Single changes to a nanobody against an ACT domain-containing protein

The target is an ACT domain-containing protein from Cytophagales, or possibly one domain of it: MNNSVTANEVTPATYRVVGFDRLRFVDDVTNAIPQDDTCRIVGLSFLADGVRVDGRLTVNIPDEGHRMKLDRQLRAIRGIVSVTQIN

The starting nanobody, numbered sequentially rather than by an antibody scheme: QLQLVESGGGLVQAGGSLRLSCTASGSVDVIGWFRQGPGKEREFVASINWESGITSYVDSVKGRFTISRDNAKNTLYLQMNSLKSEDTAVYYCAAVVYRGSSYSNHWGKGTRVTVSS

Predicted complex (target, then binder):
């Protein structure tokens, strides 16, 4: 008998990611996500204006270790200006 | 109002070197270089986070160009070595300044680099 109990689900983390506008900036954002089936992109929205690329990345992150790795990899992107978790 | 003034452009033979300067009239958070070649869109070249000193480069200039800054002079440099004809462009200094929850963008007027074969 399945008991429908509300589990604590991981709330997706939303990052504002800002960098200098360049080829493959958004590619580097997506490549910063661990590809081990435990982190999933649930939202990706970026705009570029010729100087700056500014956007939102929303990811389901299963634990603190994955969150720390993602944070480090985002901050290491070439041309990064800032990375801020906004939720 | 933040002003960015570039200098150091000129004519240089392929294989040669040139150093660009960009002096800022106030504080910047991230600053770098863009370039626009004939008939091309403007492209990112290199940047430096002013406080941390962390640098970034586009792949086509890695190992040839070095970005640096001088705190005392509030000046950004781009050392360009092993120049190629493809490096011919107007080079623009550009800065991003944090303004609370927003950002402001600033451009210099550019300095021309011509690499002759």
């Amino acid at each position: 008998m399945n008991n429908s109990v509300t589990a604590n689900e991981v709330t997706p983390a939303t990052y504002r990611v800002v960098g200098f506008d360049r080829l493959r900036f958004v590619d580097d954002v997506t490549n910063a996500i661990p590809q081990d089936d435990t982190c999933r992109i649930v939202g990706l929205s970026f705009l570029a204006d010729g100087v700056r690329v500014d956007g939102r990345l929303t990811v389901n992150i299963p634990d603190e270790g994955h969150r720390m790795k993602l944070d480090r990899q985002l901050r290491a992107i070439r041309g990064i200006v800032s990375v801020t978790q906004i939720n | 109002q933040l002003q960015l003034v570039e200098s150091g452009g000129g004519l240089v033979q392929a294989g040669g070197s040139l150093r660009l300067s960009c002096t800022a009239s106030g504080s910047v958070d991230v600053i770098g270089w863009f370039r626009q070649g004939p008939g091309k869109e403007r492209e990112f070249v290199a940047s430096i986070n002013w406080e941390s000193g962390i640098t970034s480069y586009v792949d086509s200039v890695k190992g040839r160009f070095t970005i640096s800054r001088d705190n005392a002079k509030n000046t950004l440099y781009l050392q360009m070595n092993s120049l190629k004809s493809e490096d011919t462009a107007v080079y623009y200094c550009a800065a991003v300044v944090y303004r609370g929850s927003s950002y402001s963008n600033h451009w210099g007027k550019g300095t021309r680099v011509t690499v002759s074969s």

All structures and binding outcomes here are computed predictions, and none has been checked by experiment.

The binder's Y103 lies against target residues R16, V18, R52 and V81 and hydrogen-bonds to S82, all in strands. What does Y103V do? Predicted binding is weaker, and the starting design remains the incumbent, the best so far. The variant cannot be placed reliably on the target, so its contacts are unknown. Valine is probably too short to span the surface that the ring covers, and it has no hydroxyl to offer S82.

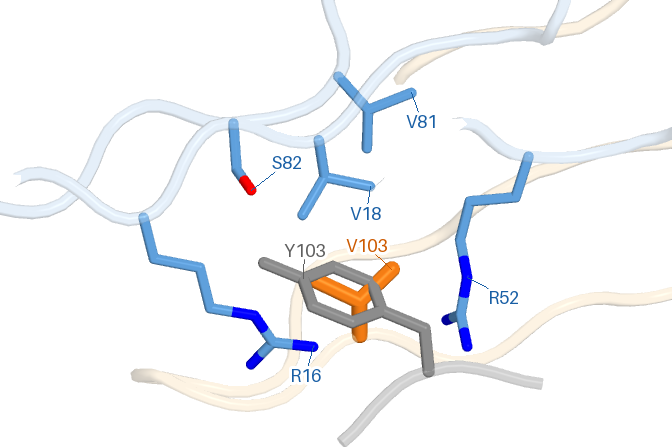
Y103V with target residues R16, V18, R52, V81 and S82, showing the old side chain in gray, the new one in orange and the target in blue. Each close-up shows one of several predicted models, with close polar atoms joined by dashes; the text counts only contacts that most of the models share.

What follows from V30K, at a binder valine that touches the target's F20 and V81? The modelled interface deteriorates, and valine stays. No dependable arrangement of the complex emerges, but a long, charged lysine is plausibly a poor partner for these nonpolar side chains.

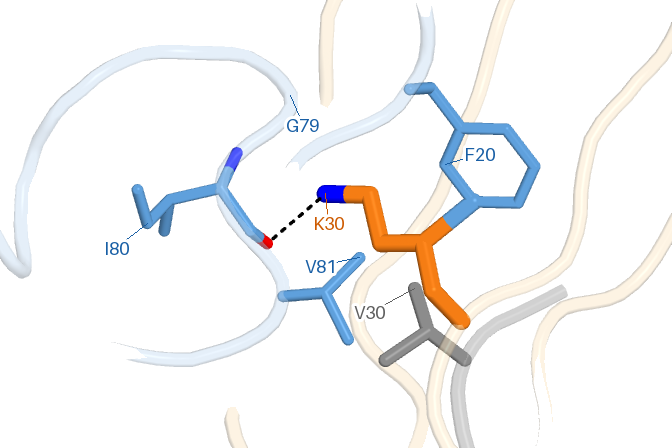
V30K beside target residues F20, G79, I80 and V81.

The binder's S101 makes a backbone hydrogen bond to the target's R16. How does S101D fare? Predicted affinity is about the same, and the change is not kept. Aspartate makes the same backbone bond and forms no salt bridge, which suggests that the side chain plays little part here.

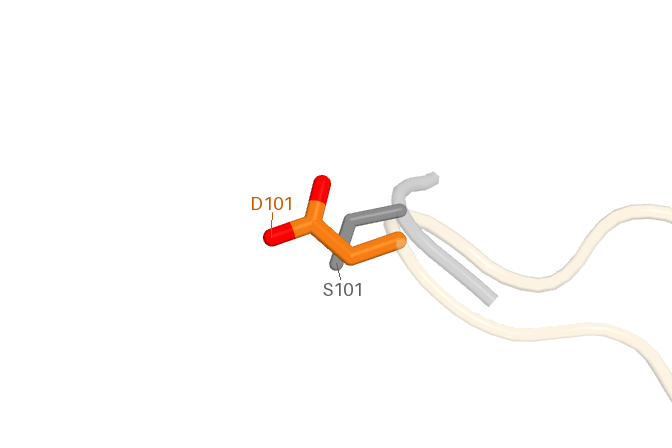
S101D, with no target residue near enough to be drawn.

N105 of the binder rests on the target's V51 and R52, where a loop meets a strand, and hydrogen-bonds to R52. What is the effect of N105S? The modelled interaction gets stronger, and this variant becomes the incumbent. Serine keeps the V51 contact and the bond to R52 and adds a hydrogen bond to the target's D49, while the binder's V96 now reaches R52. A smaller polar side chain may let the surfaces settle closer.

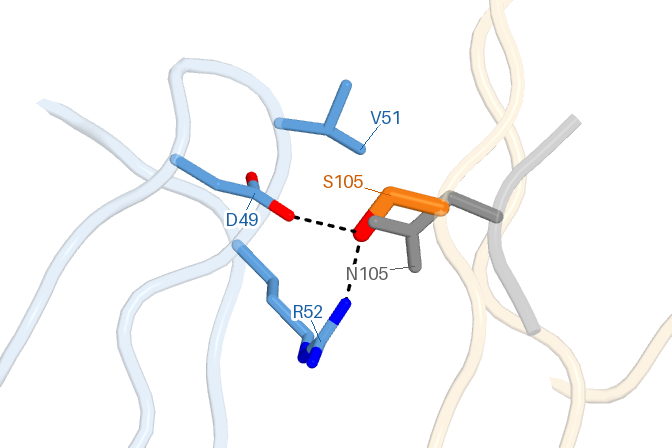
N105S with the target's D49, V51 and R52.

How does V30A compare, trimming the binder valine that meets the target's F20 and V81? Predicted affinity increases, and V30A joins N105S in the incumbent. Alanine still touches both residues. Elsewhere, the binder's A94 gains contact with the target's V51, and its S101 loses the backbone bond to R16. A methyl group seems sufficient for this nonpolar spot, and less bulk may ease the fit nearby.

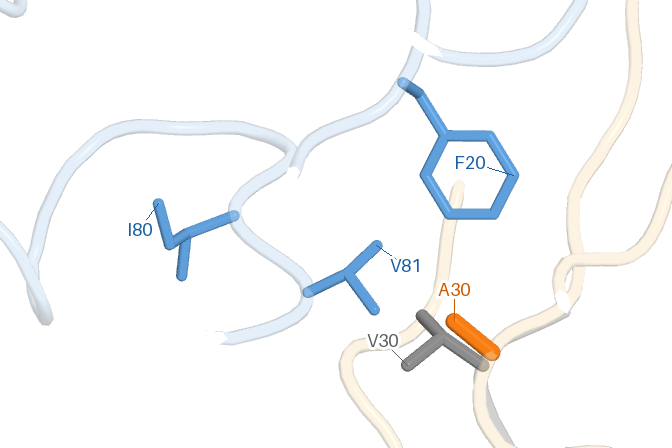
V30A next to target residues F20, I80 and V81.

In the incumbent, Y103 covers the target's R16, V18, R52 and S82, with a hydrogen bond to S82 and a backbone bond to R52. What happens with Y103N? Predicted binding is much weaker, so tyrosine stays. Asparagine hydrogen-bonds to R16 and R52, but the ring's packing and the S82 bond are gone. Neighboring contacts shift too, and the binder's S105 loses its bond to R52. Polar links alone apparently cannot replace a broad aromatic surface.

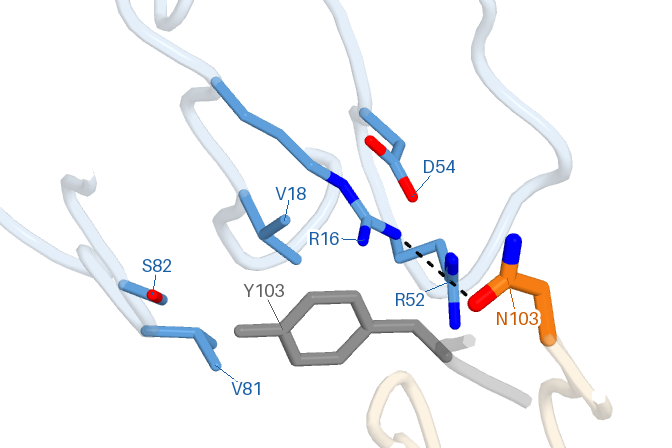
Y103N among target residues R16, V18, R52, D54, V81 and S82.

The binder's S105 hydrogen-bonds to the target's D49 and R52 and touches V51. With A30 now present, what does S105N do? By the model, the variant is less likely to bind, and serine is retained. Asparagine bonds to the same partners and also leans on R52, but the binder's A94 and W107 lose contact with the target's V51 and G50, respectively. Serine's advantage therefore seems to lie in its size more than in the D49 bond.

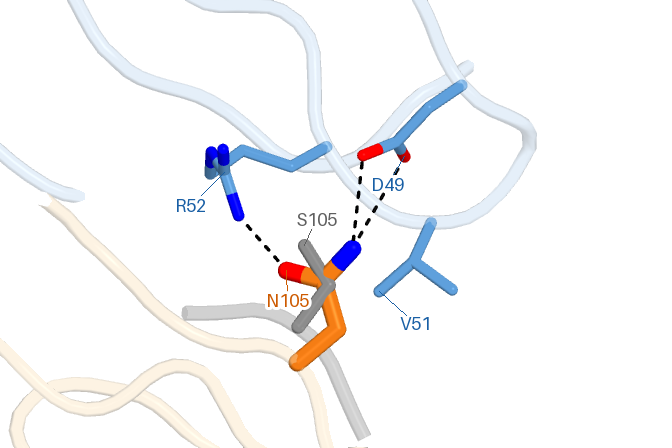
S105N beside the target's D49, V51 and R52.

At a target loop, the binder's S56 sits against R78 and hydrogen-bonds to the backbone of G79. What comes of S56Q? The modelled interaction gets weaker, and the incumbent stands. Glutamine touches R78 and G79 but lacks the hydrogen bond, probably because its polar group lies too far out along the side chain.

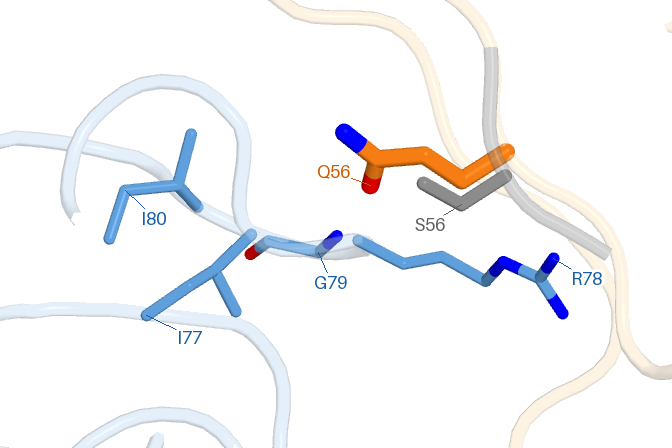
S56Q with target residues I77, R78, G79 and I80.

And S56T, at the same binder serine that contacts the target's R78 and bonds to G79? Predicted binding hardly moves, so serine is left in place. Threonine preserves the bond to the G79 backbone and rests against both residues. Together with the previous step, this suggests that a hydroxyl close to the main chain is what matters.

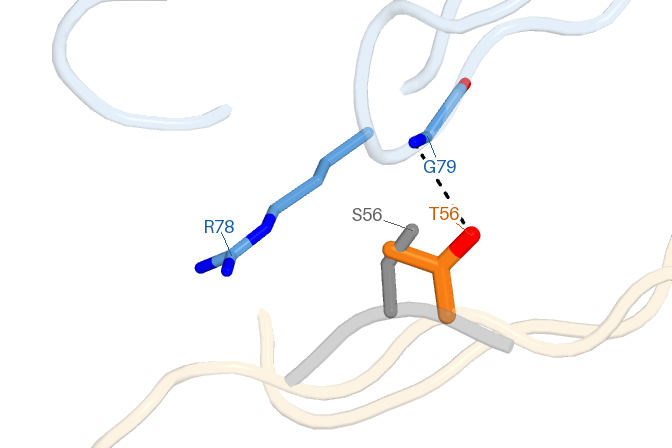
S56T against the target's R78 and G79.

The binder's N49 hydrogen-bonds to the backbone of I80, in that same target loop. How does N49L turn out? The modelled interface improves, and N49L is carried forward with V30A and N105S. Leucine gives up the hydrogen bond and lies against the target's V81 instead. Covering this nonpolar side chain is likely worth more than a polar bond that competes with water.

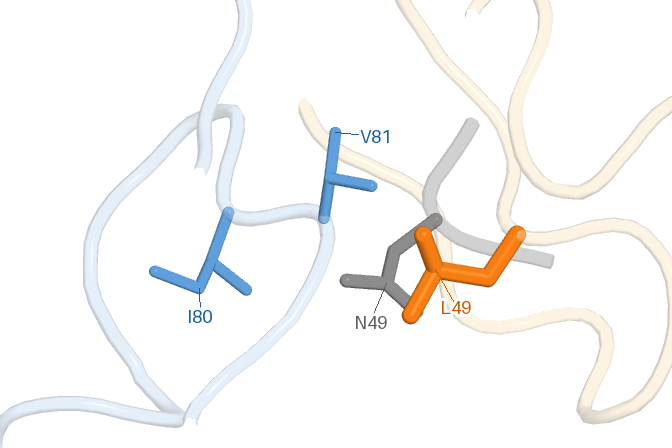
N49L near target residues I80 and V81.

What does S105E do, replacing the binder serine that touches the target's V51 and bonds to D49 and R52? Predicted affinity decreases sharply, and the change is dropped. Glutamate forms a salt bridge with R52 and still meets V51, but it brings a negative charge close to D49. The binder also loses the contacts of F34 with D21 and of A94 with V51, along with the backbone bond from Y103 to R52. Repulsion and extra bulk probably outweigh the salt bridge.

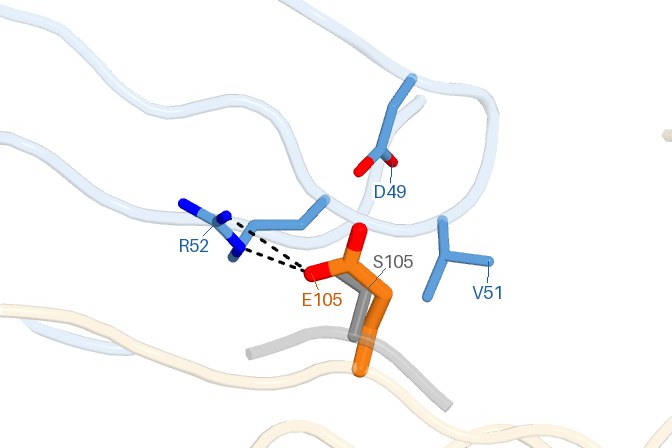
S105E with target residues D49, V51 and R52.

Next door, the binder's S104 only grazes the target's R52. What is the result of S104E? The modelled interaction is essentially unchanged, and the incumbent keeps serine. Glutamate likewise just brushes R52, with no salt bridge, so this position appears to be peripheral to the interface.

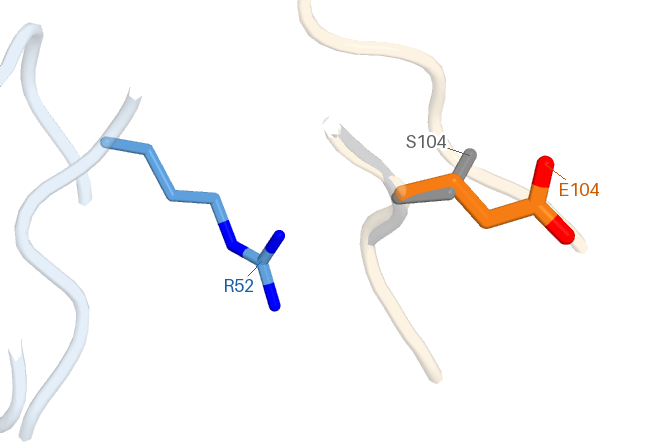
S104E and the target's R52.

G32 of the binder makes only glancing contact with the target's F20. How does G32F fare? The design is far less likely to bind, by the model, and glycine remains. The prediction yields no trustworthy placement from which to read contacts. One plausible explanation is that glycine leaves room for F20, and a phenyl ring would crowd that space.

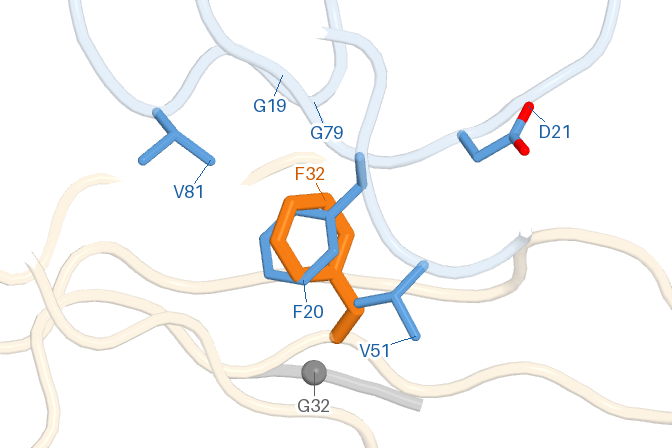
G32F laid onto the earlier design's pose, with target residues G19, F20, D21, V51, G79 and V81.

The binder's Y103 now lies across the target's R16, V18 and R52, still bonding to S82 and, through its backbone, to R52. What about Y103E? Predicted affinity decreases, and tyrosine is kept. Glutamate forms salt bridges with R16 and R52 but sits near the target's acidic D54, and the binder's S105 loses its bond to R52. As with valine and asparagine, losing the ring is the likely cost, here perhaps compounded by repulsion from D54.

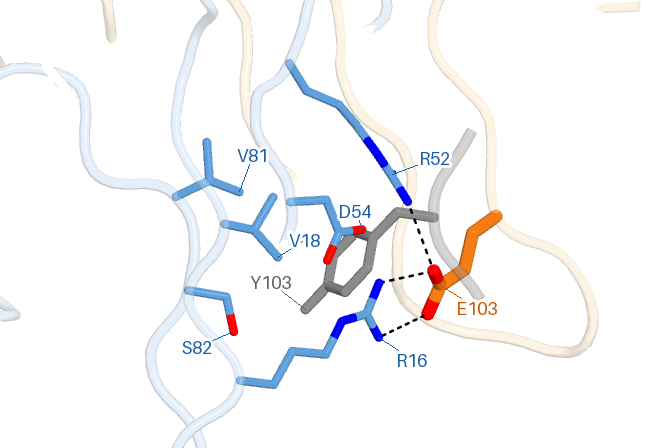
Y103E with the target's R16, V18, R52, D54, V81 and S82.

What follows when V96L lengthens the binder valine that contacts the target's F20, R52 and V81? Predicted binding stays about level, and the change is not adopted. Leucine keeps those partners and adds the target's V51, while the binder's Y103 trades its contact with R16 for one with V81. The site seems to accept either aliphatic side chain.

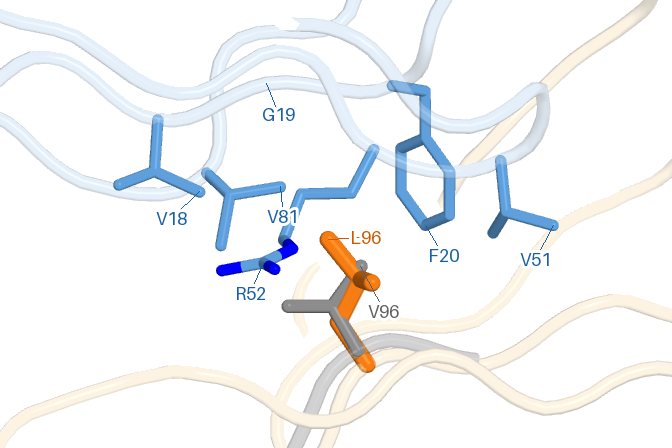
V96L among target residues V18, G19, F20, V51, R52 and V81.

The binder's S105 still bonds to the target's D49 and R52 and adjoins V51. What does S105Y bring? The modelled interface deteriorates, leaving the incumbent as it is. Tyrosine lies against the target's F20 and R52 and hydrogen-bonds to the backbone of G19, but serine's bonds disappear. Despite some gains elsewhere, the binder's F34, A94 and V96 lose their respective contacts with D21, V51 and R52. Once again, a larger residue here appears to disturb the surrounding fit.

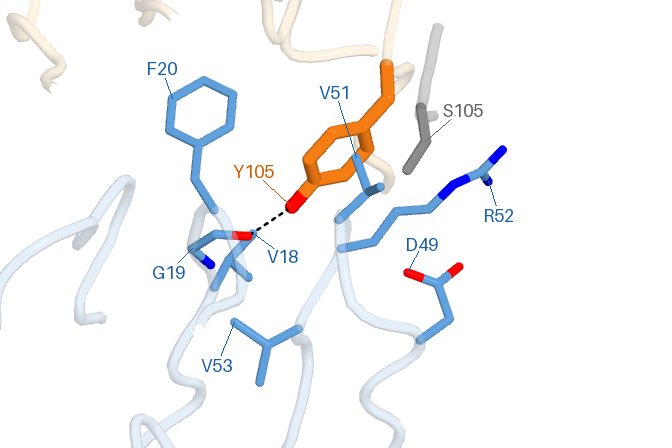
S105Y with target residues V18, G19, F20, D49, V51, R52 and V53.

The best design overall carries V30A/N49L/N105S, with a confidently modelled interface and much stronger predicted binding than the start: QLQLVESGGGLVQAGGSLRLSCTASGSVDAIGWFRQGPGKEREFVASILWESGITSYVDSVKGRFTISRDNAKNTLYLQMNSLKSEDTAVYYCAAVVYRGSSYSSHWGKGTRVTVSS

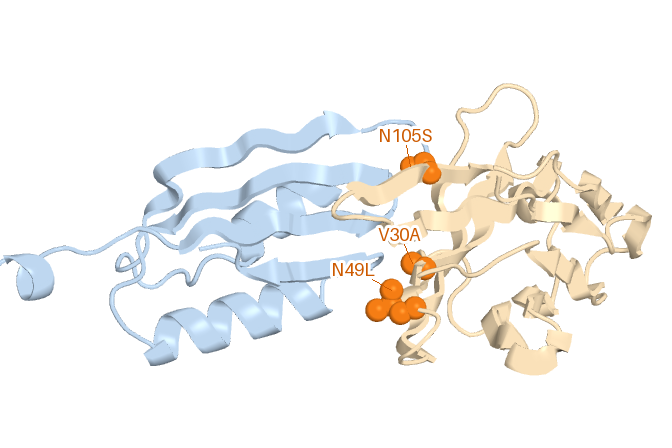
The whole final complex, with the target in pale blue, the binder in pale orange and the side chains of V30A/N49L/N105S as orange spheres.

The predictions favor a binder that covers the target's F20, V51 and V81 with nonpolar side chains of fitting size. That means alanine at binder position 30, leucine at 49 and valine or leucine at 96, with glycine at 32 apparently leaving room. The binder's F34, F44, S47, A94 and W107 also line this surface, and its D59 forms a salt bridge with the target's R78, though no step tests them. At 103 the predictions favor tyrosine, spread over the target's R16, V18 and R52 and bonded to S82. Small hydroxyl side chains suit the polar sites: serine at 105 for the target's D49 and R52, and serine or threonine at 56 for the G79 backbone.

By the same predictions, a binder should avoid lysine at 30, a bulky ring at 32, glutamine at 56, loss of the ring at 103 and residues larger than serine at 105. Adding acidic side chains near the target's arginines brings no predicted gain: it makes little difference at 101 and 104, and it weakens modelled binding at 103 and 105, where the target's D54 and D49 lie close by.